The target is a DUF5675 domain-containing protein from a marine sediment metagenome.

Target sequence: MKTPVLNRDPSTDTETMGSLTFDGVSIFTVERPWVPTDPGGMPFESCVPAGRYRLVPYVRGNGDAVRALVNPGLGVYFRKADRTRDVGRYKILIHAGNWVTDVVGCIAPGYGRTTSAAGPMVTDSRKAMKLLMNWLGDDEAEILIRDEE

Starting minibinder sequence: SLEEEIEELLEELEKLGVNKEEMRNELLDENGEPLSANEGEMGEDPEMARKYREMSLKKIIEYLKEQLEIAKKKKKERQ

A model of the two together, with the target as the first chain:
Amino acid sequence: MKTPVLNRDPSTDTETMGSLTFDGVSIFTVERPWVPTDPGGMPFESCVPAGRYRLVPYVRGNGDAVRALVNPGLGVYFRKADRTRDVGRYKILIHAGNWVTDVVGCIAPGYGRTTSAAGPMVTDSRKAMKLLMNWLGDDEAEILIRDEE
Amino acid sequence: SLEEEIEELLEELEKLGVNKEEMRNELLDENGEPLSANEGEMGEDPEMARKYREMSLKKIIEYLKEQLEIAKKKKKERQ
Repeated sequence: MKTPVLNRDPSTDTETMGSLTFDGVSIFTVERPWVPTDPGGMPFESCVPAGRYRLVPYVRGNGDAVRALVNPGLGVYFRKADRTRDVGRYKILIHAGNWVTDVVGCIAPGYGRTTSAAGPMVTDSRKAMKLLMNWLGDDEAEILIRDEE
Repeated sequence: SLEEEIEELLEELEKLGVNKEEMRNELLDENGEPLSANEGEMGEDPEMARKYREMSLKKIIEYLKEQLEIAKKKKKERQ
């Protein structure tokens, strides 16, 4: 079982920055701020709760192979139809991205980080995804998401 | 169009020594779409997905304009 560890910095009003560690390397991540709603955080606005998630293979509409975060106990589901009473998050991915405001509830990795006029962002996100996905291969995996104390 | 403006900015950056394809790959996928071209929660709402795609393209344009200014400044410092 491969287990990348995401260590989050404390959320600000505008972003949650962090680092993803796997195979002895660390890369940057960006997510939305934590906006509490039980379960799963506020849809469309929030990152997902800290905790352990299965990393399930998922293919994006553009053909990219990525991984989805799944833990029904934390209110995060593989697809919309899996939700109980239309409550919770779904299709929360690790995928290539740039700006915090573009990732919604997903996690975007990058080799670098900067701030543009449009706000905080990661850089080299496609390269960072390639590194992670090559290491994961077809293996069973989980992600452990931890808040920094 | 927003897509045409992006290509024009990439061409201007290339004239100043920036690798056009590396810059494009930083911001766009193989289909010319923004990397965050919405999937996940938002991708099942077509109106919201279209809105966020347009917002992403506008952020890309602003970013490329910033990069163009940086490249112009570097060229002057060499003179």

All structures and outcomes described here are computed predictions, not measurements.

The first mutant, E41L/Y52F, is compared with the starting design, which is the reference until something outranks it. Binder loop residue E41 lies against target P43 and F44 and forms a salt bridge with R89, while binder Y52, in helix 3, grazes target R32 and T101. Predicted binding is weakened. L41 retains only target F44, F52 settles against target R32 and V104, and binder E39, M42 and M48 lose packing contacts. A loosened loop may be the cause, though neither replacement can be blamed alone.

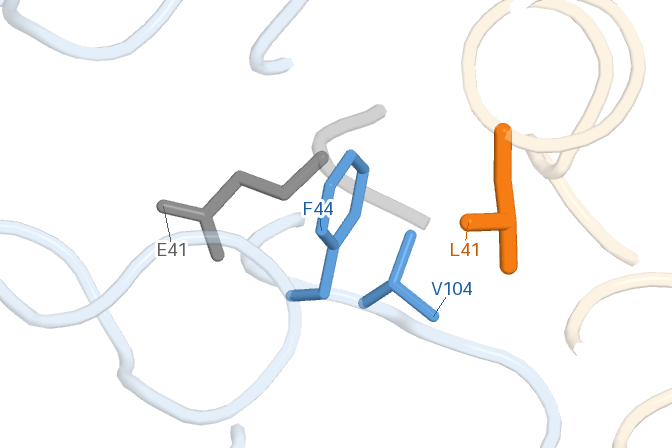
E41L near target F44 and V104 (blue), with the old side chain in gray, the new one in orange and the old binder overlaid on the new pose. Only one of the repeated predictions is pictured each time, with dashes for its possible hydrogen bonds; the text goes by what most predictions agree on, which may be fewer bonds.

E62L replaces a helix 3 glutamate that just reaches target A117. The mutant is predicted to bind about as well as the reference. The leucine rests on target A118, a small nonpolar contact that seems to add little.

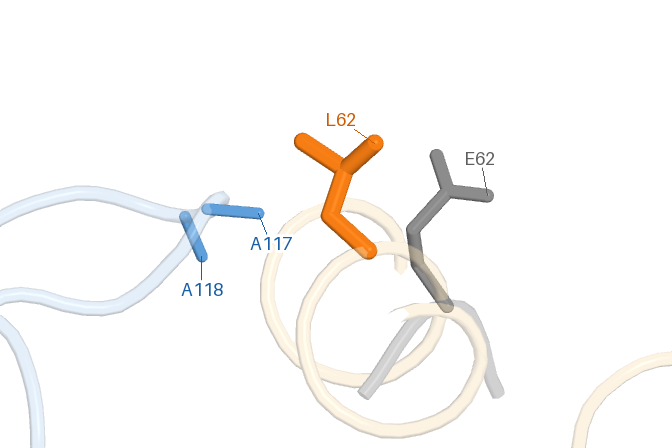
E62L beside target A117 and A118.

L35V shortens a loop leucine lying over target A96 and G97. This yields a far looser binder in the model. Valine keeps target A96 and meets R126 but leaves G97, while the backbone of binder A37 gains a hydrogen bond to target R60. Glycine leaves the target backbone exposed, and valine is probably too short to cover it.

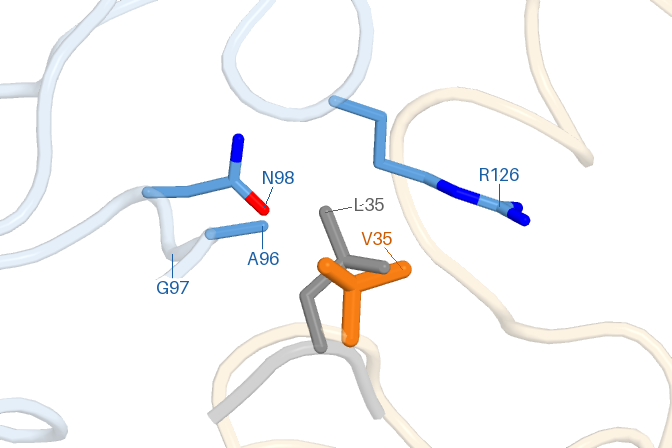
L35V with target A96, G97, N98 and R126.

L27I/S36F changes a helix 2 leucine resting on target W99 and a loop serine that skims target R60, H95 and D102. With both in place, the target is expected to be engaged about as well as by the reference. I27 stays on target W99, and F36 leans on target D102. Isoleucine likely preserves the hydrophobic contact that leucine supplies.

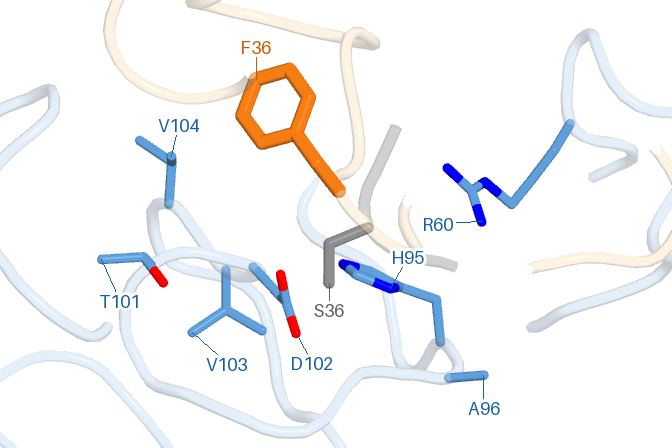
S36F among target R60, H95, D102 and their neighbours.

E41S/M42F alters adjacent loop residues: the glutamate that contacts target P43, F44 and R89, and a methionine on target V104. The pair reduces predicted affinity. S41 trades those contacts for a hydrogen bond from its backbone to target Y90, F42 covers target F44 and V104, and binder K59 reaches target T101. Losing the long side chain at 41 may outweigh the added packing, but the two effects are not separated.

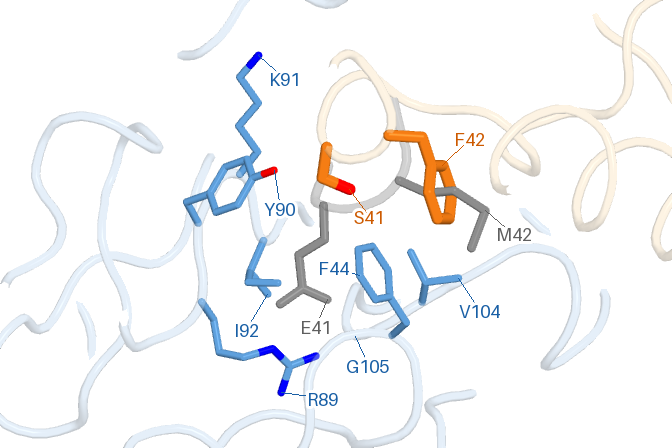
E41S/M42F near target F44, R89, Y90 and V104.

E39Q removes the charge from a loop glutamate that lies along target R60 and forms a salt bridge with it. Modelled binding is weaker than the reference's. The glutamine moves to target H95 and V103, hydrogen bonding to H95 and the backbone of D102 and V104. Binder A37, N38 and E44 also gain contacts. The lost pairing with target R60 appears to be worth more than all these additions.

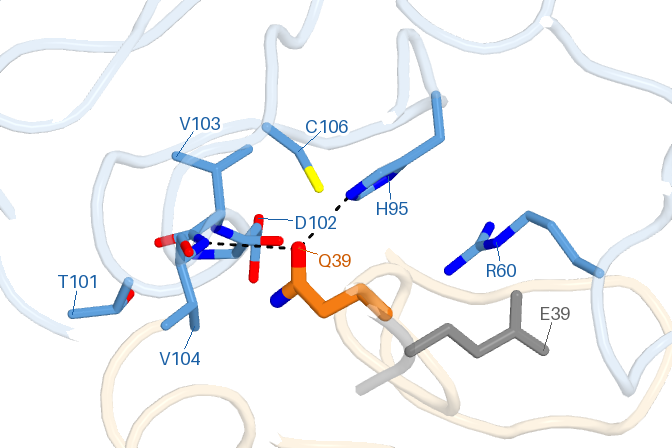
E39Q with target R60, H95, D102, V103 and V104.

S36P puts proline in place of the loop serine at the fringe of target R60, H95 and D102. The prediction leaves the binder about as able to bind as before. Proline sits against target D102, as phenylalanine does, suggesting that this position accepts very different shapes.

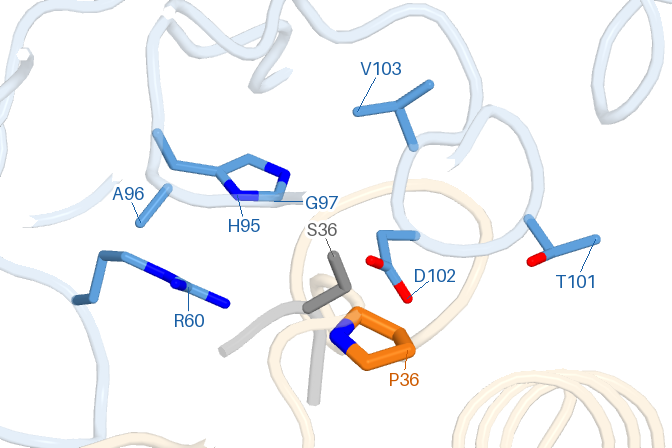
S36P near target R60, H95 and D102.

N31Y/S56K changes a loop asparagine that brushes target N62 and a helix 3 serine hydrogen bonded to target D102. Together they yield a much looser predicted binder. Y31 remains peripheral, whereas K56 forms a salt bridge with target D102, hydrogen bonds to N98 and presses on W99. Binder E26 and E44 gain contacts too. These gains do not explain the loss. Fitting lysine into a serine's space may be costly, but the tyrosine cannot be excluded.

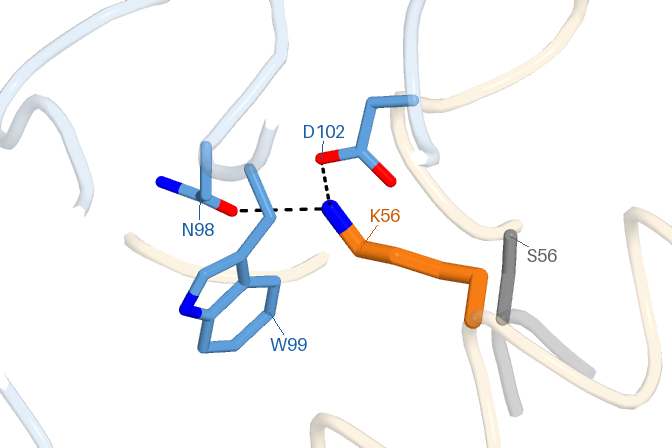
S56K with target N98, W99 and D102.

L35F/E41M replaces the loop leucine over target A96 and G97 and the glutamate at target P43, F44 and R89. In the model, the target is engaged about as well as by the reference. F35 keeps both contacts, adds target R126 and hydrogen bonds through its backbone to target R60. M41 loses the salt bridge but lies on target P43, F44 and Y90. Elsewhere, binder D29 and Y52 gain contacts and I60 leaves target W99. Reach may matter more than charge at 41, although one replacement could be offsetting the other.

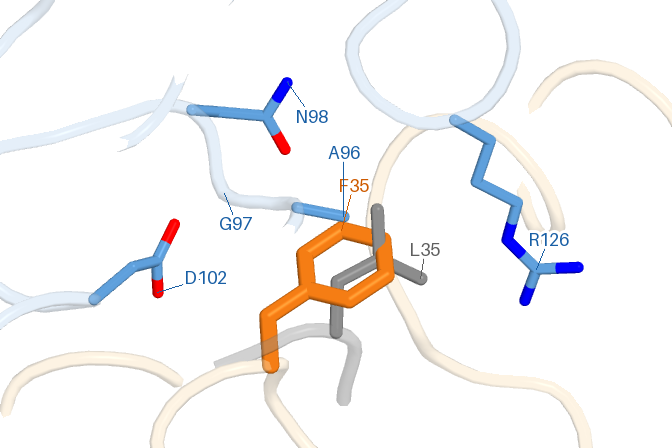
L35F beside target A96, G97 and R126.

L27Q/E39D changes the helix 2 leucine on target W99 and the loop glutamate paired with target R60. The combination sharply reduces computed affinity. Q27 hardly meets target N98 and W99. D39 touches target Y58 and R60 and hydrogen bonds to the G61 backbone, but makes no salt bridge. Both losses plausibly contribute, and a negative charge at 39 seems to need glutamate's length to form the pair.

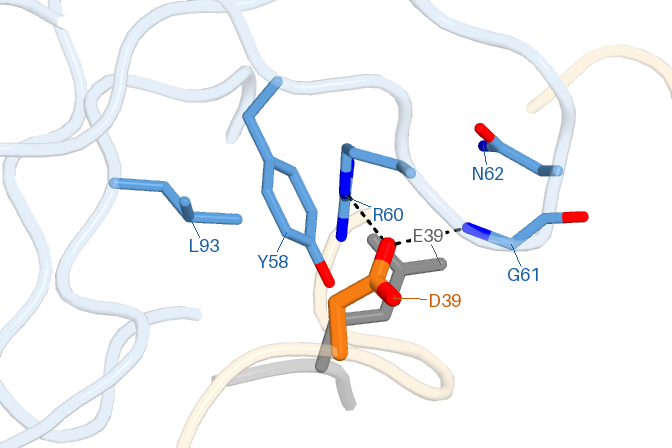
E39D with target Y58, R60, G61, N62 and L93.

L27D puts an acid in place of that same leucine on target W99. Binding is predicted to weaken relative to the reference. Like glutamine, aspartate only grazes target N98 and W99, which suggests that the tryptophan needs a nonpolar partner here.

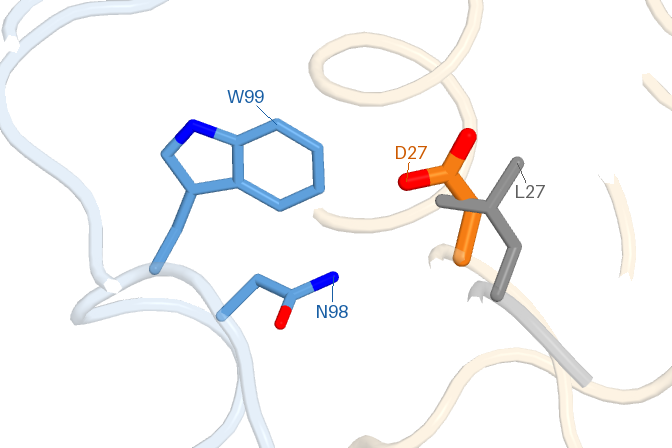
L27D beside target N98 and W99.

L28V changes a loop residue whose backbone hydrogen bonds to target R126. The mutant is expected to be about as capable of binding as the reference. The bond persists, presumably because it does not depend on the side chain.

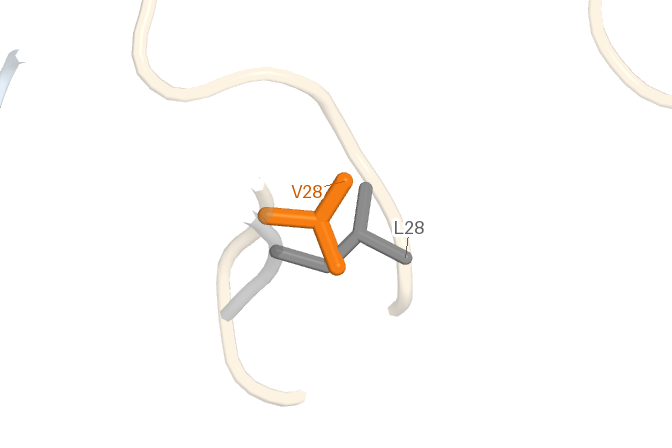
L28V, with no target residue near enough to be drawn.

M42L replaces the loop methionine that rests on target V104. It yields a binder roughly equivalent to the reference in the prediction. Leucine touches target F44 as well as V104, and binder K59 meets target T101, but extra packing here apparently brings little benefit.

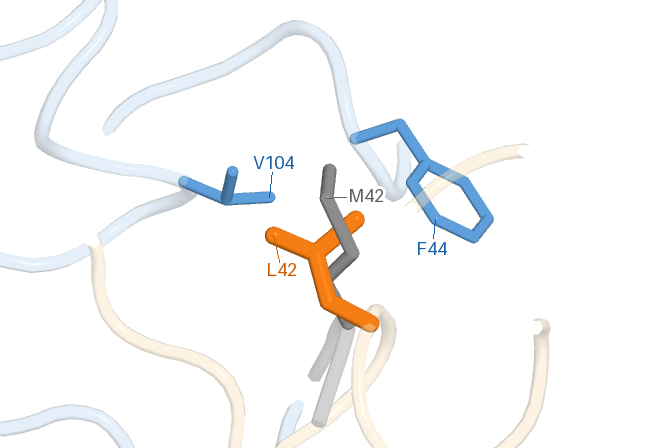
M42L with target F44 and V104.

L27F exchanges the helix 2 leucine on target W99 for an aromatic residue. With it in place, the target is predicted to be engaged better, and this mutant becomes the reference. The ring spans target N98, W99 and M121, and binder E26 gains a hydrogen bond to target N98. A broader nonpolar face probably fills this patch more completely than leucine or isoleucine can.

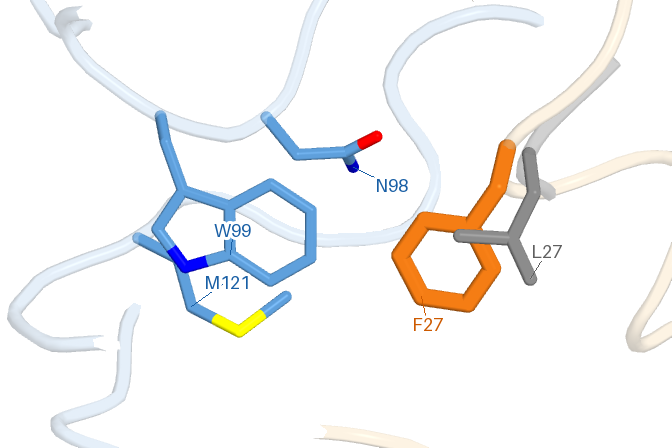
L27F with target N98, W99 and M121.

E30D/M42A, made with F27 retained, shortens two loop residues. In the reference, binder E30 forms a salt bridge with target R126, and binder M42 contacts target F44 and V104. The pair enhances predicted affinity, and both replacements pass into the reference. D30 keeps the salt bridge, A42 touches only target V104, and binder E39 loses a contact with target K91. The contacts do not account for the gain. Shorter side chains may cost less to immobilize, but neither replacement can be credited alone.

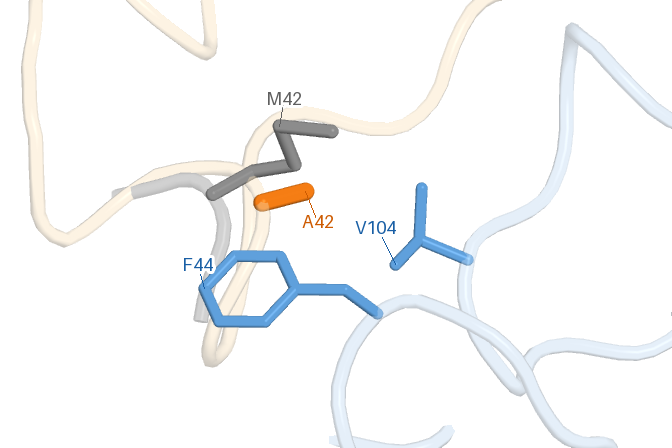
M42A beside target F44 and V104.

E26A trims a helix 2 glutamate that lies on target T123 and hydrogen bonds to N98 and the D124 backbone, close to that aspartate's negative charge. Computed binding is essentially unchanged, and the reference keeps E26. Alanine only brushes target N98, so relief from charge repulsion may balance the lost bonds.

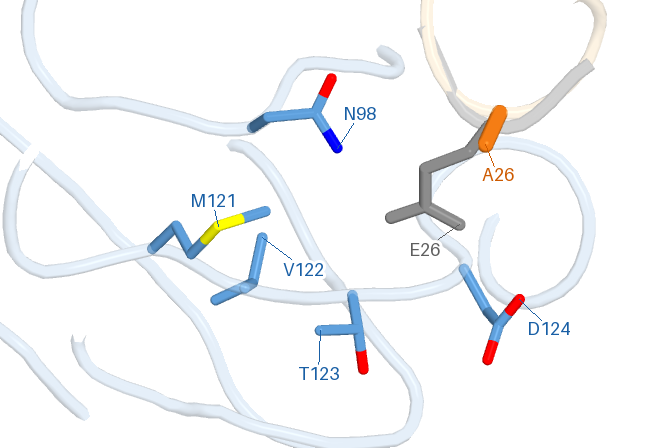
E26A near target N98, T123 and D124.

The best design overall is L27F/E30D/M42A. It is predicted to bind far better than the starting design, with a confidently modelled interface.

Final sequence: SLEEEIEELLEELEKLGVNKEEMRNEFLDDNGEPLSANEGEAGEDPEMARKYREMSLKKIIEYLKEQLEIAKKKKKERQ

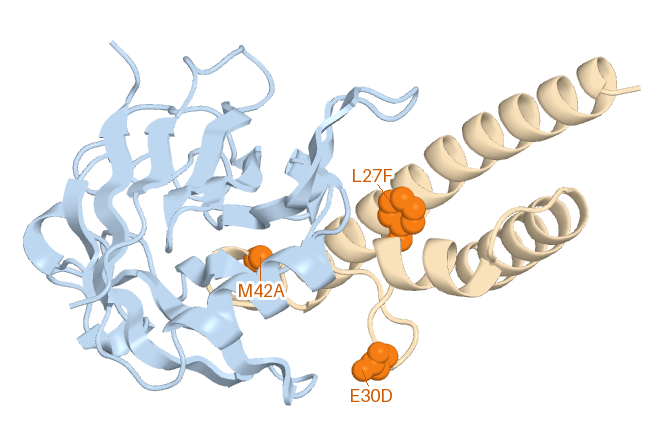
The final complex, with the target in pale blue, the binder in pale orange and the L27F/E30D/M42A side chains as orange spheres.

The predictions favor a binder that surrounds target W99 with nonpolar surface. Phenylalanine is the best residue tried at binder position 27, extending to target M121, while binder K59, I60 and Y63 meet the tryptophan from helix 3. In the binder loop, they favor glutamate at 39 to pair with target R60, a hydrophobic residue at 35 large enough to cover target A96 and G97, and probably a long side chain at 41 to reach target P43 and F44. Aspartate at 30, facing target R126, and alanine at 42, on target V104, are favored as a pair. Binder positions 26, 28, 36 and 62 tolerate the replacements tried.

The predictions argue against polar residues at binder position 27, valine at 35 and loss of the salt bridge at 39. Leucine or serine at 41 and lysine at 56 are also suspect, though seen only in double mutants, so the small S56 remains the safer partner for target D102. Added contacts alone are a poor guide, since several mutants gain them while predicted binding falls.